A nanobody against a DUF3090 family protein

The site on this DUF3090 family protein from Actinomycetota poses a mixed chemical problem. A binder must hydrogen-bond to the edge of a strand, cover nonpolar side chains on an adjoining helix and sheet, and accommodate the charged residues around them. Binding has not been measured: every structure and outcome here comes from computational prediction.

Target sequence: MSLYRDYESADAFSAGVVGQPGARTFFLQIGDTSEVLSIKCEKQQIAALAAFIRKTLDDAPAVSASTLREPQFVEPRDAAFALGSVGLAYDRRENQIVLQFEEMAPDDEADFDASRVRVRISPTQAIEFCEHAERLVRAGRPPCAYCGMPVNRDGHACPKMN

Starting nanobody: EVQLVESGGGLVQAGESLRLSCAASGSIFLIEEMGWYRQPPGKQREGVAAIVGIDNLEYAESVKGRFAISKANAKNTVYLQMNSLRPEDTAVYYCKVEDLDGDYWGQGTQVTVSS

Backbone model:
């Protein structure tokens, strides 16, 4: 069932992961006090979104570090949809970042009625998201017990073990 | 890599309409701009219409009120509805998509408007 939402402001704008190592599922969460939607996504989409937002923030006024808060993430029950694409605009007049998230369409389905969520966030919320998202992405590679360097699933060439 | 495929061009008489479409093969995750350019015979390529960011529509003055750009939700497909066509609209029409990694262009589709 297709879903359409337009949040003129957000109480929730965050990313998170659920599940165990090797079987983790990533989500974006967007919403207000009455509803929080969980959008299924991939780790590389979270990383790319953070980079996209950071590029946009170069045009926004600086934000005080003392006002930043850790975004809230609640364990999702069900995904609203799987993320396909994201559009972004900066509203200079209102000093807001506008994001539009669209559902991934099946390859062969003509006339697919994709879900869509549009949200307006402040530059402060955007920075809070980016910092959290960047930590989330880094945490997916545990450090090597011997050298402290990140370890992929396939391992790494450890200088202290050779 | 993303590939763009245009369709819908052809030969029409002045005053008629055509609808061009441009479908992206592959996934475009972060879209900054989607649009249409044209190259008239013996002239430089010029912008026709664009969707900038989410829904900011821009048009060349010569087509404003006659052409309409739109996109299909989630299909990464962009359309150009061309109404009240004139002989000066004769050109090769190109689709363009801009994302974080660069620009993608289609191969072009010929539109010919006879009097």
């Amino acid at each position: 069932m297709s879903l359409y939402r337009d949040y003129e402001s957000a109480d929730a704008f965050s990313a998170g992961v659920v599940g165990q190592p090797g079987a983790r599922t990533f989500f974006l969460q967007i919403g207000d006090t009455s509803e929080v939607l969980s959008i299924k996504c991939e780790k590389q989409q979270i990383a790319a979104l953070a980079a996209f937002i950071r590029k946009t923030l170069d045009d926004a006024p600086a934000v005080s570090a003392s006002t930043l808060r850790e975004p809230q993430f609640v364990e999702p029950r069900d995904a609203a949809f799987a993320l396909g694409s994201v559009g972004l605009a900066y509203d200079r007049r209102e000093n807001q970042i506008v994001l539009q998230f669209e559902e991934m369409a099946p390859d062969d389905e003509a006339d697919f009625d994709a879900s869509r969520v549009r949200v307006r966030i402040s530059p402060t919320q955007a920075i809070e998201f980016c910092e959290h998202a960047e930590r989330l992405v880094r945490a997916g590679r545990p450090p090597c017990a011997y050298c402290g360097m990140p370890v992929n699933r396939d391992g790494h060439a450890c200088p202290k073990m050779n | 890599e993303v590939q763009l495929v245009e369709s819908g061009g052809g030969l029409v008489q002045a005053g008629e309409s055509l609808r061009l479409s441009c479908a992206a093969s592959g996934s475009i995750f972060l879209i900054e701009e989607m649009g249409w350019y044209r190259q008239p015979p013996g002239k430089q390529r010029e912008g026709v219409a664009a969707i900038v960011g989410i829904d900011n529509l821009e048009y060349a003055e010569s087509v404003k009120g006659r052409f309409a750009i739109s996109k299909a939700n989630a299909k990464n497909t962009v359309y150009l509805q061309m109404n009240s066509l004139r002989p000066e609209d004769t050109a090769v029409y190109y689709c363009k998509v801009e994302d974080l990694d660069g620009d993608y262009w289609g191969q072009g589709t010929q539109v010919t408007v006879s009097s």

Numbering is sequential along each chain, not by an antibody convention. The nanobody's CDR1 loop pairs with the backbone of target Val86, CDR2 lies on the sheet, and CDR3 meets the helix. Each candidate is made from, and compared with, the best design so far, called the parent.

1. L30E gives a poorer predicted binder. Leu30 in CDR1 lies against target Ala48, Phe52 and Val86, where helix meets strand. With glutamate, no reliable complex is modelled. A carboxylate would probably give up water here without gaining a polar partner.

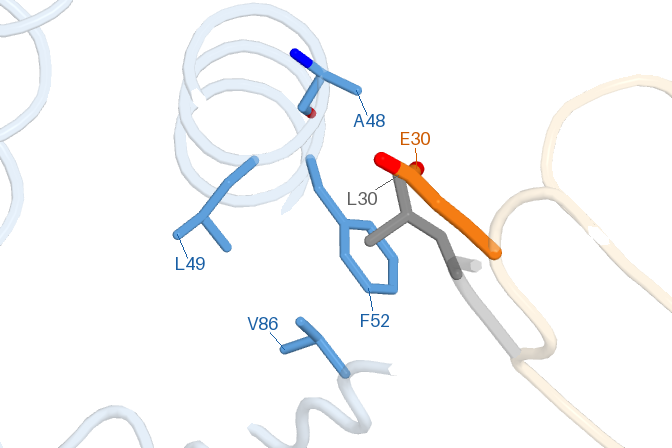
L30E laid onto the parent's pose near target Ala48, Leu49, Phe52 and Val86, with the old side chain gray, the new one orange and target residues blue. Each close-up shows one of several predicted models, with close polar atoms joined by dashes; the text goes by what most predictions agree on, which may be fewer bonds.

2. D55N is predicted to weaken binding. Asp55 in CDR2 forms a salt bridge with target Arg118, whereas the asparagine candidate has no dependable placement. Since the amide keeps nearly the same shape, the missing charge is the likely cause.

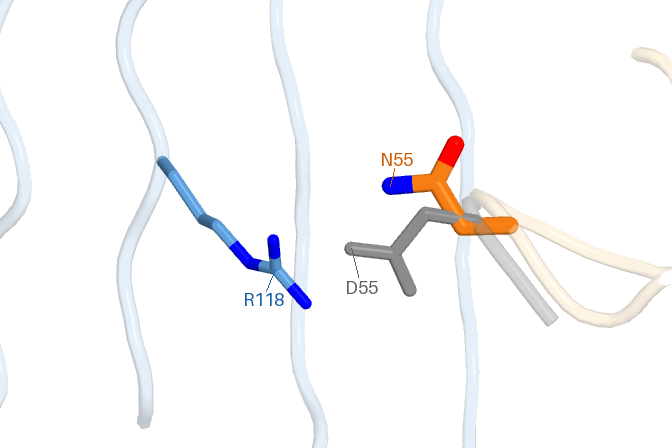
D55N beside target Arg118.

3. G53Y with D55E is inferior by the score. In the parent's CDR2, Gly53 only grazes target Leu88, and Asp55 pairs with Arg118. The candidate's binding mode is uncertain. Tyrosine may crowd the sheet, or the longer acid may misplace its charge; the two effects cannot be separated.

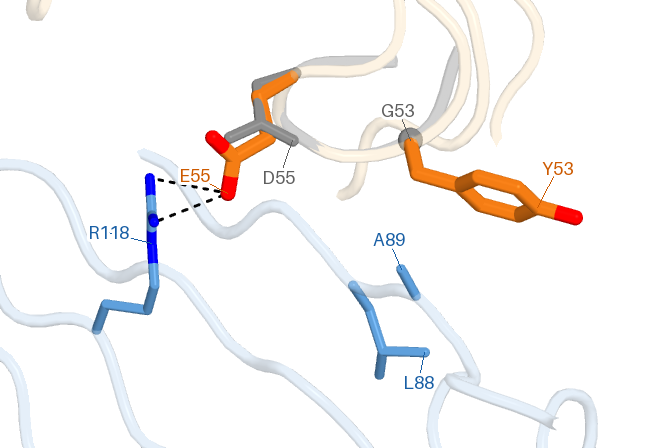
G53Y and D55E with target Leu88, Ala89 and Arg118.

4. E32V with D99E is predicted to strengthen binding. In CDR1, Val32 keeps the contact with target Phe52 but gives up the salt bridge that Glu32 makes with Lys55. Position 99 in CDR3 has no persistent target contact as either acid. A nonpolar neighbor may suit the aromatic ring, though neither substitution is tested alone. Both pass into the new parent.

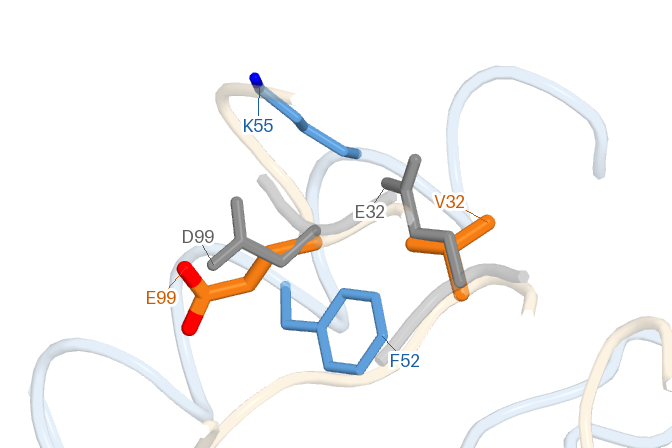
E32V and D99E with target Phe52 and Lys55.

5. F29W with I54L yields a much poorer predicted binder. Phe29 in CDR1 sits among target Gln45, Ala48, Leu83, Ser85 and Val86, and its backbone hydrogen-bonds to Val86. Ile54 in CDR2 covers Gly87, Leu88, Val98, Leu99 and Gln100 on the sheet. The candidate cannot be placed with confidence; either the larger ring or the shifted branch could spoil the fit.

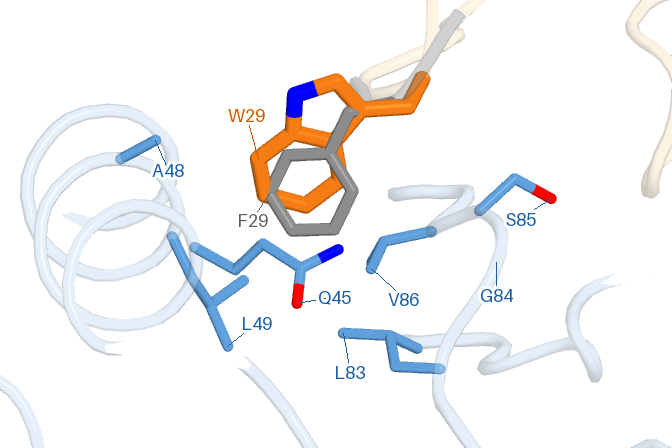
F29W among target Gln45, Ala48, Leu49 and Leu83 through Val86.

6. F29L alone is predicted to weaken binding greatly. No trustworthy complex emerges once the phenyl ring between helix and strand is gone. Leucine is also hydrophobic, so the pocket appears to select for size and shape as well.

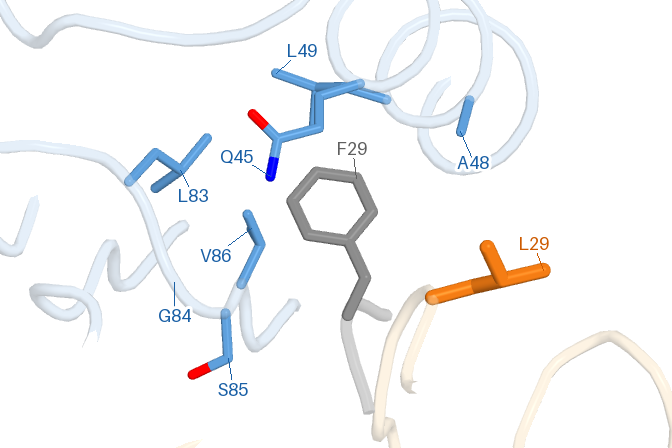
F29L laid onto the parent's pose among target Gln45, Ala48, Leu49 and Leu83 through Val86.

7. With L30D, the candidate is inferior by the score. Aspartate still touches target Phe52 but loses leucine's contacts with Ala48 and Val86. A short, charged side chain seems ill suited to covering this nonpolar patch.

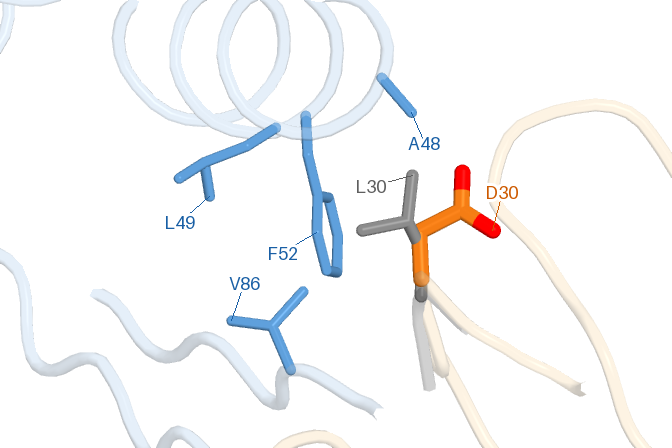
L30D with target Ala48, Leu49, Phe52 and Val86.

8. L100F makes a better predicted binder. Leu100 in CDR3 rests on target Phe52 and Lys55; phenylalanine retains both and extends to Ala51. The nanobody's Leu30 also gains contact with target Leu49. The broader ring plausibly covers the helix more fully, and this candidate becomes the parent.

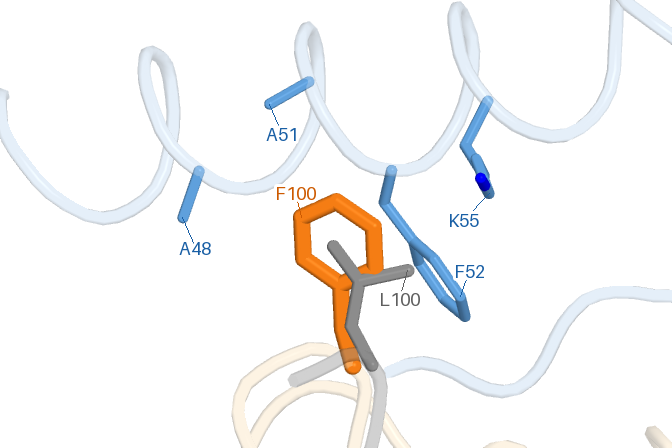
L100F against target Ala48, Ala51, Phe52 and Lys55.

9. G102N leaves predicted binding about the same. Neither glycine nor asparagine at this CDR3 position makes lasting contact with the target, which probably explains the indifference. The parent keeps glycine.

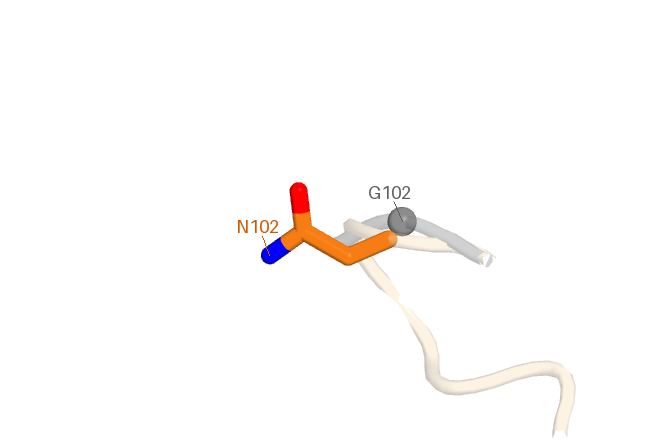
G102N, with no target residue near enough to be drawn.

10. I54V with D55L is far inferior by the score. Valine keeps target Gly87, Val98 and Gln100 and now touches Arg118, but loses Leu88 and Leu99. Leu55 merely brushes Arg118, so the salt bridge disappears. A new contact between framework Ala74 and target Phe112 does not compensate. Thinner packing and the lost charge may both contribute.

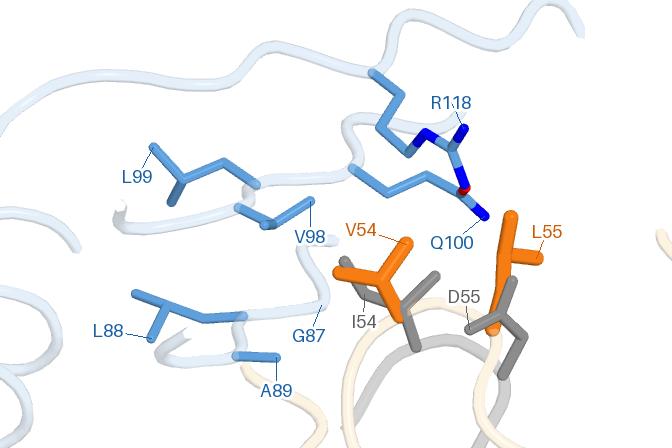
I54V and D55L with target Gly87 through Ala89, Val98 through Gln100, and Arg118.

11. F100V is predicted to weaken binding sharply. Valine reaches only target Phe52, forfeiting Ala51 and Lys55. Across valine, leucine and phenylalanine, the outcomes follow the extent of helix covered, suggesting that reach matters here.

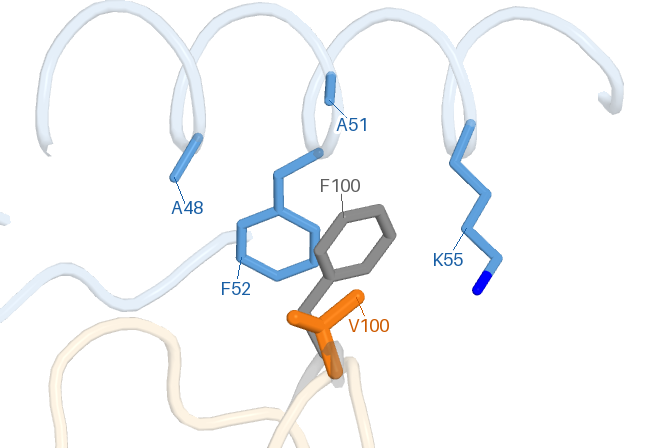
F100V against target Ala48, Ala51, Phe52 and Lys55.

12. F29I produces a far poorer predicted binder. The parent's ring contacts target Gln45, Ala48, Leu83 and Val86, while the isoleucine candidate has no convincing position on the target. As with leucine, a branched aliphatic group apparently cannot stand in for the flat ring.

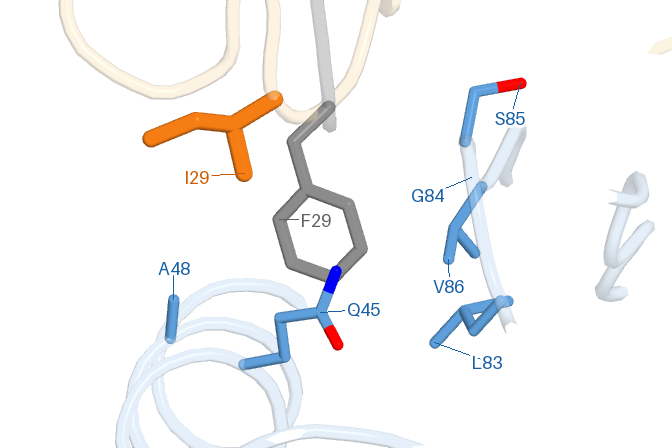
F29I laid onto the parent's pose among target Gln45, Ala48 and Leu83 through Val86.

13. By the score, L30M is greatly inferior. Methionine touches the same target residues as leucine, namely Ala48, Leu49, Phe52 and Val86, so the contacts do not explain the loss. Together with the acidic substitutions, this suggests a preference for leucine's particular shape, beyond its lack of charge.

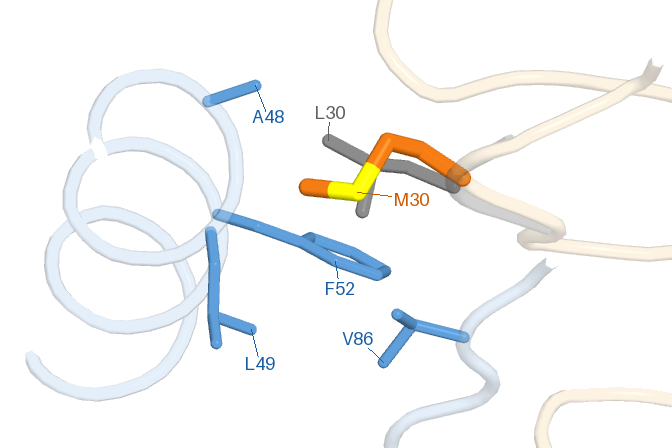
L30M with target Ala48, Leu49, Phe52 and Val86.

14. F29H with V32E is predicted to weaken binding substantially. Histidine replaces the phenyl group beside target Ala48 and Leu83 with a smaller, polar ring, and glutamate replaces the valine on Phe52. The modelled arrangement is unreliable. Given the other results at position 29, histidine is a plausible cause, but glutamate may share responsibility.

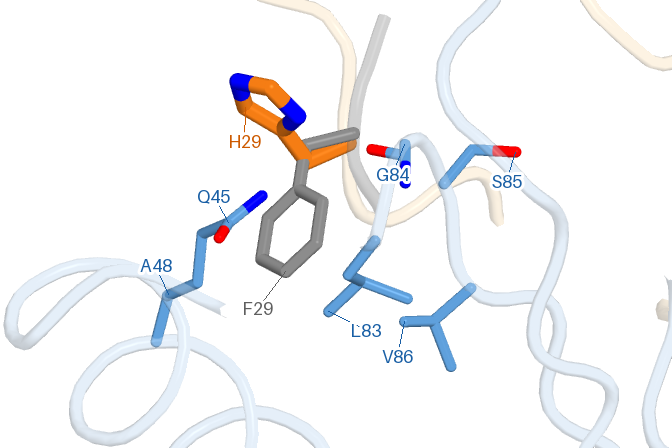
F29H among target Gln45, Ala48 and Leu83 through Val86.

15. S27Q is superior by the score. Ser27 in CDR1 has no stable target contact, whereas glutamine lies against target Gly84 and hydrogen-bonds to its backbone. The longer side chain probably bridges a gap that serine cannot, extending recognition along the strand. The substitution is retained.

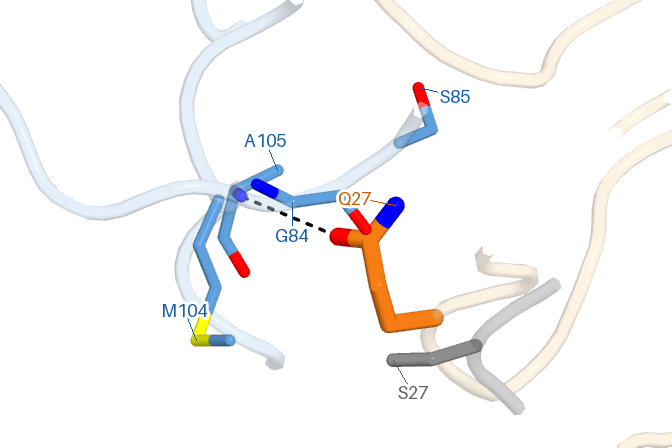
S27Q near target Gly84, Ser85, Met104 and Ala105.

The best design overall carries S27Q, E32V, D99E and L100F. It is a far better predicted binder than the starting nanobody, and its interface is modelled with confidence.

Final nanobody: EVQLVESGGGLVQAGESLRLSCAASGQIFLIVEMGWYRQPPGKQREGVAAIVGIDNLEYAESVKGRFAISKANAKNTVYLQMNSLRPEDTAVYYCKVEEFDGDYWGQGTQVTVSS

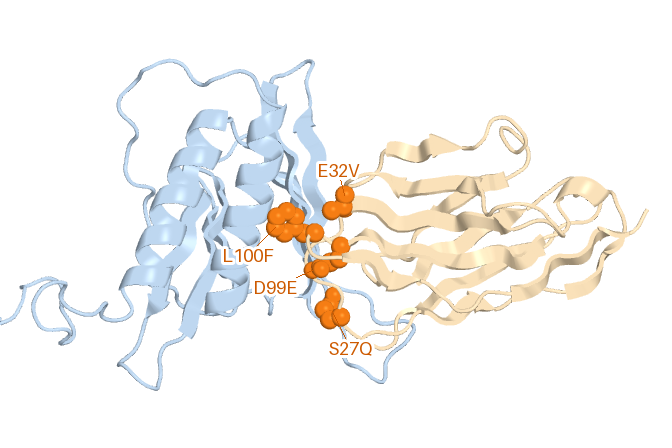
The final complex, with the target pale blue, the nanobody pale orange and side chains that differ from the start as orange spheres.

For this target, the predictions favor a closely fitted nonpolar core in CDR1: phenylalanine at 29 and leucine at 30, with the backbones of residues 29 and 31 bonded to target Val86. They also favor a long polar side chain, glutamine, at 27 and a broad aromatic one at 100. Valine at 32 and glutamate at 99 are supported only as a pair. On the sheet, Ile54 and an aspartate at 55 facing target Arg118 are preferred, although position 54 is never varied alone. Framework Lys71, Asn73, Ala74 and Lys75 add untested contacts with target Glu102, Asp113, Ala114 and Ala110, respectively. The changes to avoid, by these predictions, are replacing Phe29, placing an acid or methionine at 30, neutralizing Asp55 and shortening the side chain at 100.